Researcher: The binder covers a largely hydrophobic patch of loops, strands and a bit of helix on a bacterial CheW-like domain-containing protein.

The target is: MAQFHQFCTFFLDHFFLGLEVENVQEVIRYQSITRVPLAPPAVRGLINLRSQIVPAVDLRQFLELDQNVTKIPVETELDEDSEHLPLNVVVRTADEVISLLVDDVGEVLEISDNCFEKSPETLTGNARQLIRGAYKLTDQLLLILDTDKVVELTIFKPTLRN

The starting minibinder is: MKKISYSREFLYILIYSLEAFAEENGVTRKTFREFYLELIESANSLGFFDPDDDDYEDVQEAFQEFEELFQELLKKVPP

Backbone model:
Amino acid sequence: MAQFHQFCTFFLDHFFLGLEVENVQEVIRYQSITRVPLAPPAVRGLINLRSQIVPAVDLRQFLELDQNVTKIPVETELDEDSEHLPLNVVVRTADEVISLLVDDVGEVLEISDNCFEKSPETLTGNARQLIRGAYKLTDQLLLILDTDKVVELTIFKPTLRN
Amino acid sequence: MKKISYSREFLYILIYSLEAFAEENGVTRKTFREFYLELIESANSLGFFDPDDDDYEDVQEAFQEFEELFQELLKKVPP
């Protein structure tokens, strides 16, 4: 019997990303973020989620810088007019929980292992390490995040200098 | 379960922030102490120091270690 996996999908800028549903605790609307001054570059701050303290992680600059695209940083904290507030994809890792700040969520997709491919050659640096692989869909590429690498690179070994 | 959960990620974020500030130009011991207190207030605003929580003693121990790091870094900061 072919092995199928279900992915929670979401959008961050022009990226179409996915995580296995079993690693997603919940998807929730914008939550107030407690700032930590001079936090690691991808960490926007901390969220108290029903007595569970989780970091709010924004991967946008990690993905953008590694593709040689120069962009003005997105500052979600300064745009609190509420029209385009980020969503939280709350992700379980081994013993910990983080929140990924995303632009929007997609559908849950069920995809066969047979369609899995290695990461695109155009990914370099942090983006290459964050992406476990990809599924080529009809119109777009679904990039699968490695959640352990997300935590490692954004919190424990951050390399961005902003 | 109602206890406040903290993680090594949380502590590492505070440690990173404290170390980053200690490396800034023009840091004095006074401004470094003020920054440390700002990080403690961030943790307090999340409810980390609630004595009614089941893991209160573990949280206190973690922040004792953070304070010890602060005292070590303070010695490297100019008066």

How do they meet?

Modeller: Binder helices 1 and 2 lie across the target's Thr34 to Pro40 loop and the strands carrying Leu46 and Ile53, with helix 1 reaching target Glu96, Ile155 and Phe156. All structures and effects here come from computation, not experiment. Each round is compared with the incumbent, the best design so far.

Researcher: What does Glu9Ala/Tyr12Asn/Ser17Ala, in helix 1, do?

Modeller: Predicted binding is much stronger, and this becomes the incumbent. Glu9 sits near target Glu96, a like charge. Ala9 removes that pairing and makes a backbone hydrogen bond to Glu96. Asn12 still contacts target Phe156, while Ala17 trades a hydrogen bond to target Pro37 for contact with Leu38. Relieved repulsion is a plausible cause, though no mutation is isolated.

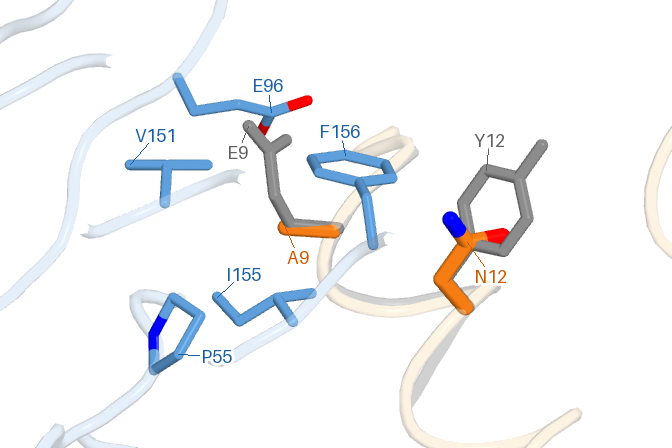
Glu9Ala and Tyr12Asn near target Glu96, Ile155 and Phe156, with old side chains gray, new ones orange and target residues blue. Throughout, dashed lines are the polar contacts of just the one model drawn; some don't hold up in repeat predictions, and the text doesn't count them.

Researcher: And Phe35Tyr/Leu39Lys in helix 2?

Modeller: It is predicted to be severely damaging, with no reliable binding arrangement. In the incumbent, Phe35 rests on target Pro37 and Leu39 grazes target Val36. A hydroxyl and a charge may be costly beside these nonpolar residues.

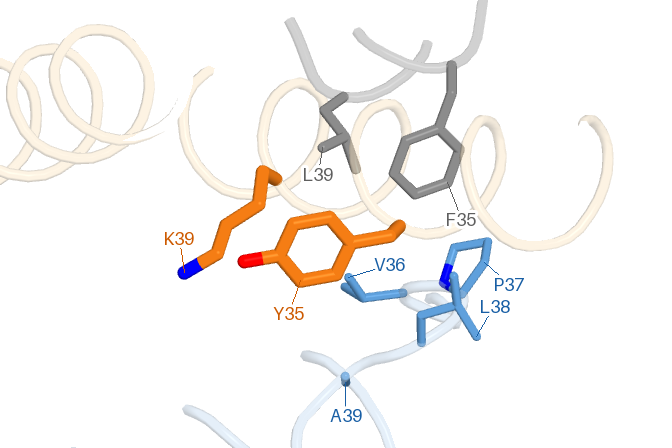
Phe35Tyr and Leu39Lys, overlaid on the earlier pose, beside target Val36, Pro37 and Leu38.

Researcher: What about Ala9Trp/Tyr16His in helix 1?

Modeller: This is expected to be a far weaker binder. Trp9 reaches target Leu46, Ile53 and Val54 but loses the hydrogen bond to Glu96. His16 bonds to the backbone of target Leu38 and gives up Pro158. Binder Ile13 also loses target Pro55 and Ile155, suggesting that the bulky indole disturbs how the helix sits.

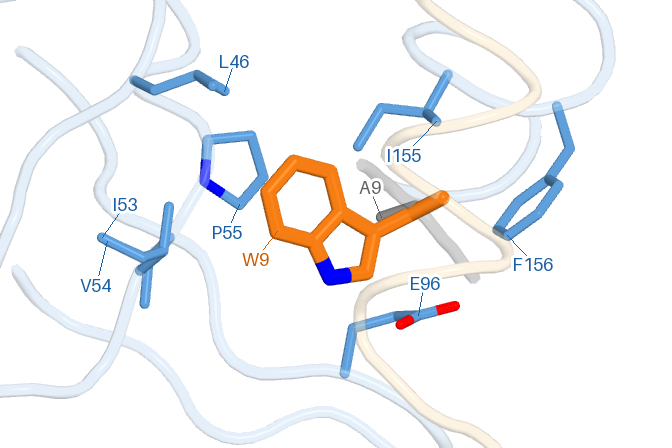
Ala9Trp among target Leu46, Ile53, Pro55, Glu96 and Phe156.

Researcher: How does Asn12Met/Phe21Tyr/Leu39Ile, spanning both helices, fare?

Modeller: Predicted binding is much weaker. Met12 keeps target Phe156, Tyr21 adds target Pro37 to its Leu38 contact, and Ile39 settles against Val36 and Pro37. But the binder shifts, and its residues 13, 17 and 46 lose target Val36, Leu38 and Ile53 respectively. The local gains apparently cost the wider fit.

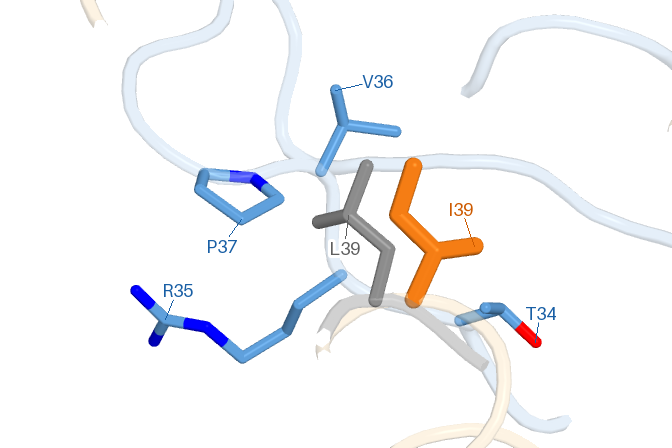
Leu39Ile near target Val36 and Pro37, with the old binder overlaid on the new pose.

Researcher: What of Tyr16Val/Phe48Met, in helix 1 and the loop after helix 2?

Modeller: The pair is predicted to be tolerated, with little change, so the incumbent stays. Tyr16 covers target Ala39, Pro40 and Pro158, whereas Val16 keeps only Pro40. Met48 takes over the phenylalanine's contact with target Ile53. Neither aromatic ring seems essential.

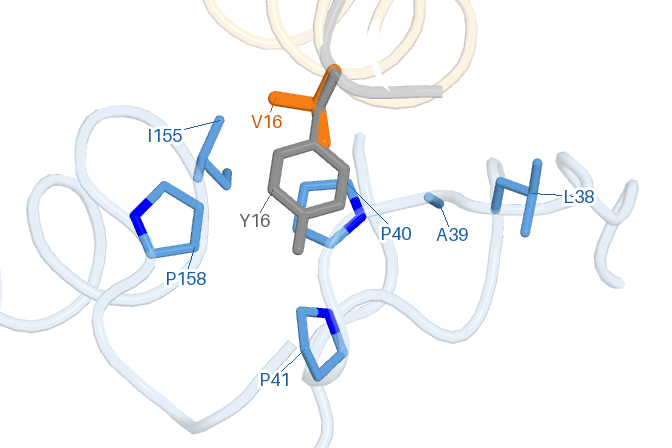
Tyr16Val near target Ala39, Pro40 and Pro158.

Researcher: And Ile13Val/Leu46Val, one in each helix?

Modeller: Predicted binding is stronger, and both are carried forward. Val13 keeps target Val36, Pro40, Val43 and Pro55, exchanging Ile155 for Leu46. Binder Val46 keeps target Ile53, leaves Leu46, touches Thr34 and makes a backbone hydrogen bond to Asn48. Binder Ser7 and Arg8 gain hydrogen bonds to target Val97 and Glu96 respectively. Smaller hydrophobic side chains may let the helices settle more snugly.

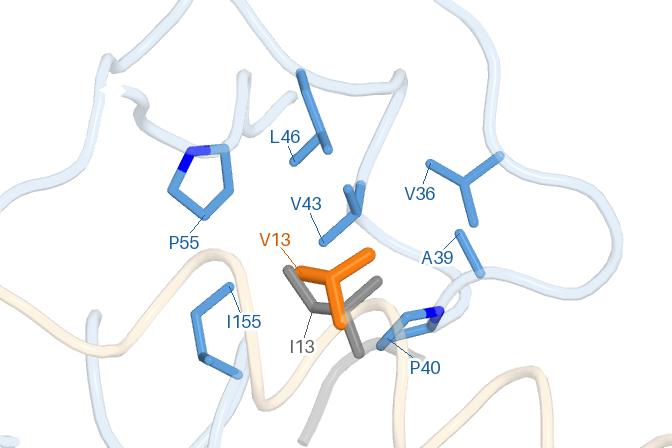
Ile13Val among target Val36, Pro40, Val43, Leu46 and Pro55.

Researcher: What does Tyr16Glu/Glu24Asn/Asp53Glu do?

Modeller: Predicted binding is about the same, and the incumbent stands. Glu16 loses target Ala39 but retains Pro40 and Pro158, so this helix position appears to accept even a charge. The other two are peripheral loop residues: position 24 skims target Leu38 either way, and binder position 53 loses a marginal contact with target Arg50.

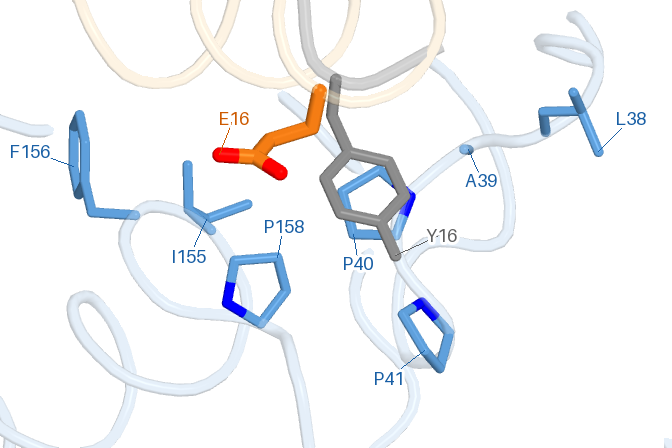
Tyr16Glu beside target Ala39, Pro40 and Pro158.

Researcher: How about Ala9Val/Tyr16Met in helix 1?

Modeller: That is predicted to be very damaging. Val9 touches target Pro55, Glu96 and Ile155, but the hydrogen bonds from binder residues 7, 8 and 9 to target Val97 and Glu96 are lost. Met16 keeps only target Pro40. Since Val16 does likewise in a tolerated variant, crowding at position 9 is the likelier cause.

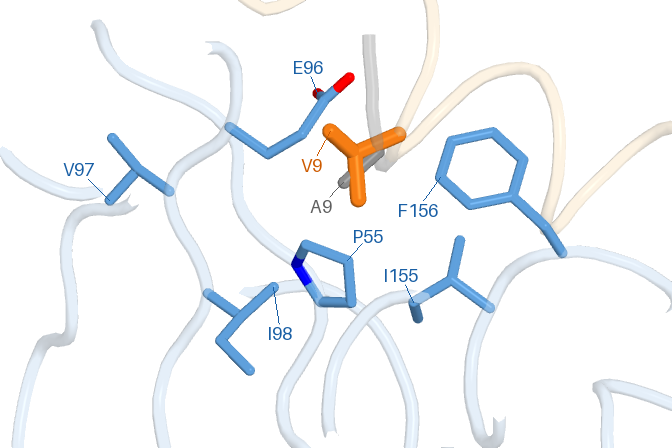
Ala9Val beside target Pro55, Glu96, Val97 and Ile155.

Researcher: And Phe35Met/Ser45Arg in helix 2?

Modeller: The variant is expected to be a much weaker binder, and no dependable complex emerges. Methionine replaces the flat ring lying on target Pro37, while arginine adds bulk and charge where Ser45 has no lasting target contact. Losing the ring may matter, but there are no new contacts to inspect.

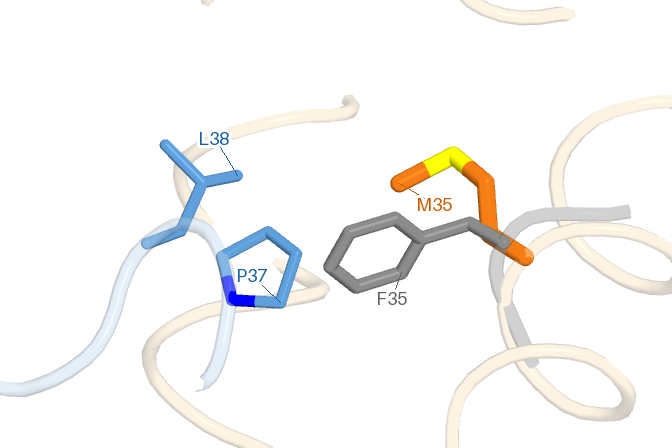
Phe35Met, overlaid on the earlier pose, next to target Pro37 and Leu38.

Researcher: What happens with Phe10Met/Phe35Lys, one in each helix?

Modeller: Predicted binding is far weaker. Met10 keeps target Ile53 and adds Leu46, but Lys35 only brushes target Pro37 and Leu38. Binder Ser7 and Arg8 also lose hydrogen bonds to target Glu96. A flexible, charged side chain is probably a poor substitute for a ring against proline.

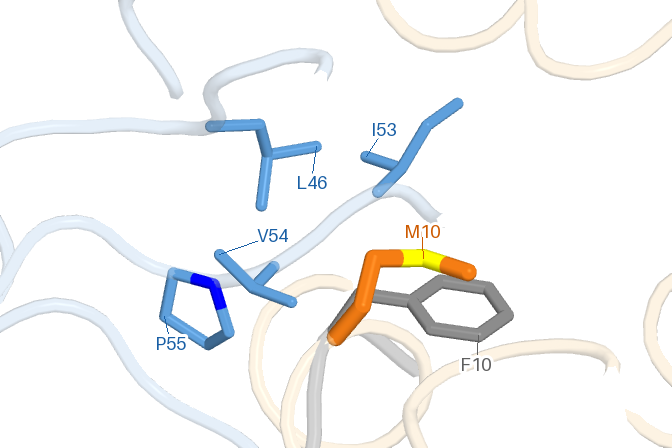
Phe10Met beside target Leu46, Ile53 and Pro55.

Researcher: What about Lys2Leu/Lys3Trp/Gly47Ser, all in loops?

Modeller: They are predicted to be tolerated, with no real gain, and are not kept. Positions 2 and 3 form no persistent target contact before or after. Gly47 grazes target Asn48, whereas Ser47 meets target Ile53 as binder Phe48 loses it, perhaps an even exchange.

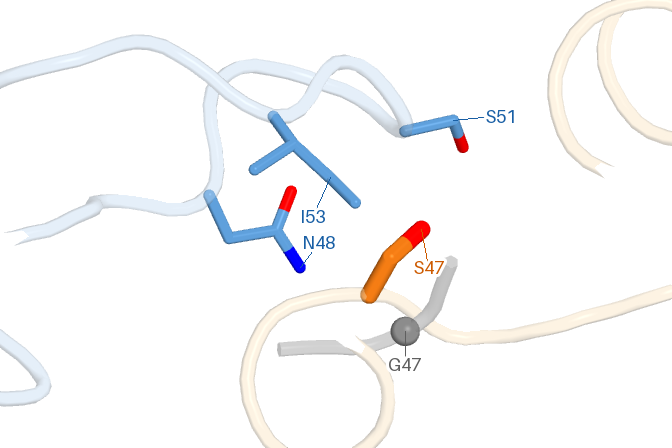
Gly47Ser near target Asn48, Ser51 and Ile53.

Researcher: And Ala9Met/Tyr16Glu/Glu24Trp?

Modeller: The combination is predicted to be severely damaging, leaving no credible pose. Glu16 is tolerated in an earlier round, and position 24 lies at the fringe by target Leu38. Suspicion therefore falls on Met9, which may not fit where alanine sits against target Pro55 and Glu96, though Trp24 could contribute.

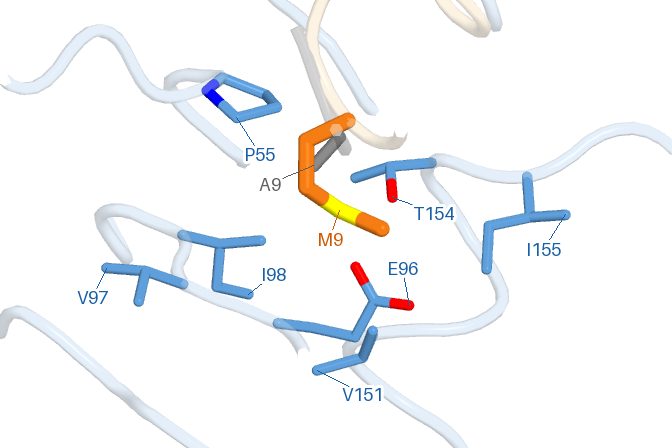
Ala9Met near target Pro55, Glu96, Ile98 and Ile155.

Researcher: How does Phe10Asp/Phe35Trp/Val46Thr, across both helices, fare?

Modeller: Predicted binding is much weaker, and the binder moves. Asp10 puts a charge against nonpolar target Leu46 and Ile53, which is probably costly. Trp35 stays on target Pro37 and bonds to its backbone. Thr46 leaves target Ile53 and Asn48 for Ser32, Ile33 and a hydrogen bond to Thr34. These new bonds apparently fail to compensate.

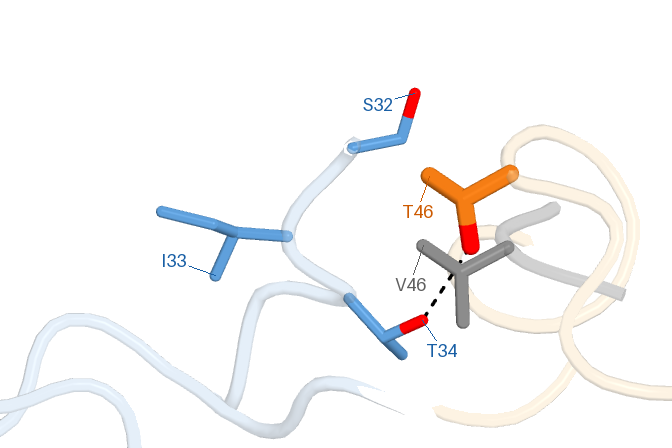
Val46Thr near target Ser32, Ile33 and Thr34, with the old binder overlaid on the new pose.

Researcher: What does Ala17Val/Asp54Ser do?

Modeller: It is expected to be a far weaker binder. In helix 1, Ala17 touches only target Leu38, while Val17 presses on Val36 through Ala39. Nearby, binder Val13 loses target Val36 and Pro40, so the branched side chain may prop the helix away. In a binder loop, Ser54 loses only a faint contact with target Ser51.

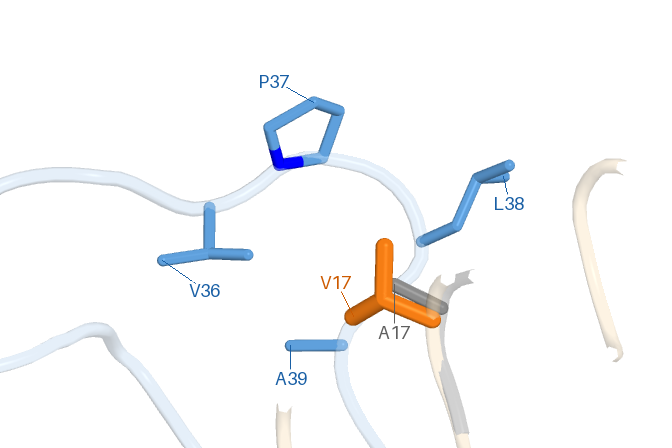
Ala17Val against target Val36, Pro37, Leu38 and Ala39.

Researcher: And Phe10Thr/Val59Tyr, in helices 1 and 3?

Modeller: The pair is predicted to be advantageous and becomes the incumbent. Phe10 lies against target Ile53, whereas Thr10 hydrogen bonds to that residue's backbone and touches target Leu46. Threonine's hydroxyl and methyl seem suited to a strand edge beside a hydrophobic patch. Binder Val46 gains target Leu46 and Ile47, though Ser7 loses its bonds to target Glu96 and Val97. Position 59 has no stable target contact either way, but an indirect contribution remains possible.

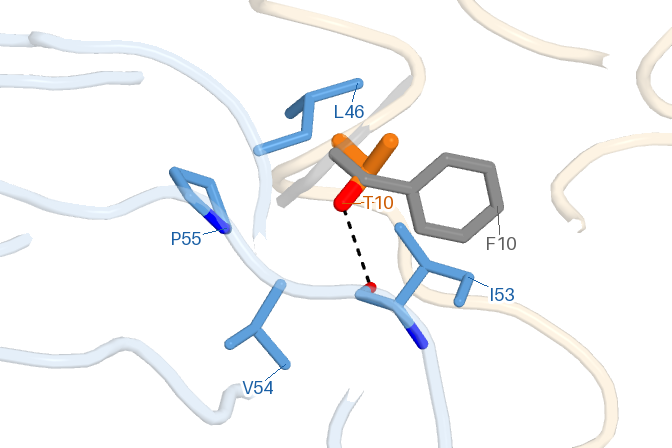
Phe10Thr beside target Leu46, Ile53 and Val54.

Researcher: What about Ala17Trp/Phe21Tyr/Phe35Asn, in helices 1 and 2?

Modeller: Predicted binding is much weaker. Trp17 adds target Val36 and Tyr21 keeps target Leu38, but Asn35 abandons both Pro37 and Leu38. Binder Leu14 and Leu39 lose target Val36 and Pro37 respectively. Extra bulk at 17 and the missing ring at 35 could each loosen the hold on this loop.

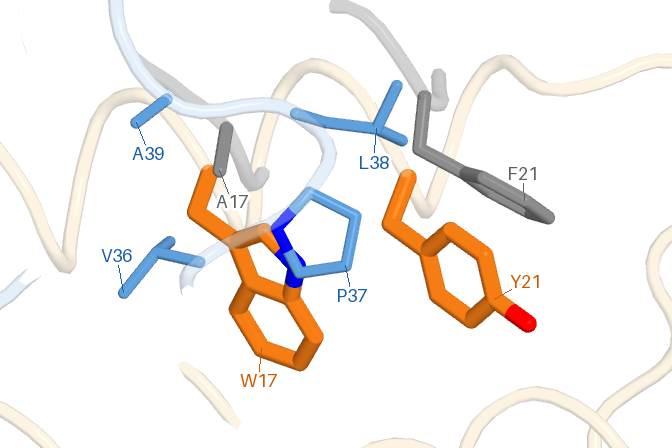
Ala17Trp and Phe21Tyr beside target Val36, Pro37 and Leu38.

Researcher: And Ser5Tyr/Gly47Ala, both in loops?

Modeller: It is predicted to be damaging, so the incumbent remains. Unlike Ser5, Tyr5 engages the target, touching Gln52 and pairing its backbone with Ser51 and Ile53. Ala47, like glycine, makes only glancing contact. Meanwhile binder Val13, Tyr16 and Phe48 lose target Val36, Pro158 and Ile53 respectively, which may outweigh the new bonds.

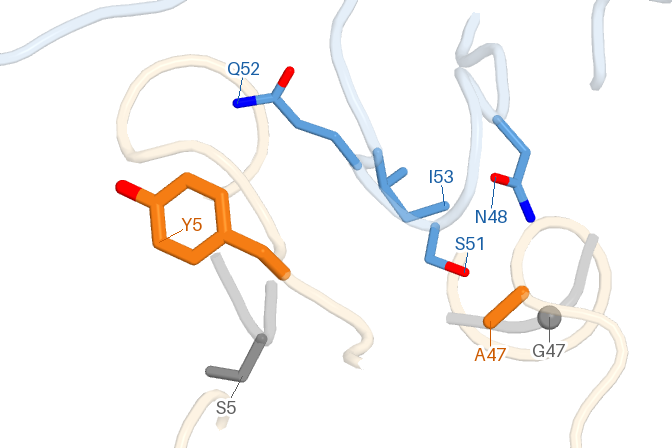
Ser5Tyr and Gly47Ala near target Asn48, Ser51, Gln52 and Ile53, with the old binder overlaid on the new pose.

Researcher: Which design comes out best overall?

Modeller: The one carrying Glu9Ala/Phe10Thr/Tyr12Asn/Ile13Val/Ser17Ala/Leu46Val/Val59Tyr. Its interface is confidently modelled, and its predicted binding is much stronger than the starting design's.

Its sequence is: MKKISYSRATLNVLIYALEAFAEENGVTRKTFREFYLELIESANSVGFFDPDDDDYEDYQEAFQEFEELFQELLKKVPP

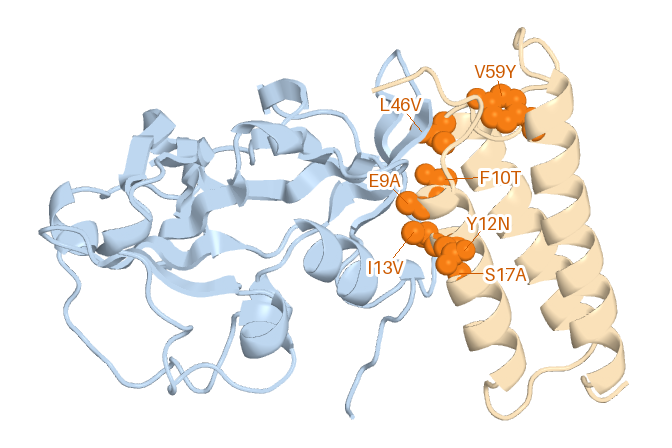
The final complex, with the target pale blue, the binder pale orange and side chains that differ from the start as orange spheres.

Researcher: What does this target want from a binder?

Modeller: The predictions favor small side chains where helix 1 lies closest: alanine at 9 by target Pro55 and Glu96, threonine at 10 bonding to the Ile53 backbone, valine at 13 among Val36, Pro40, Val43 and Pro55, and alanine at 17 against Leu38. They also favor phenylalanines at binder positions 21 and 35 against target Leu38 and Pro37, and valine at 46 by target Asn48 and Ile53. Binder position 16 is more forgiving, and 48 accepts methionine.

The mutations come in groups, so individual roles are inferred. With that caveat, the predictions argue against an acid near target Glu96, bulk at binder positions 9 or 17, charge against the hydrophobic patch, replacing Phe35, and adding contacts that displace existing ones.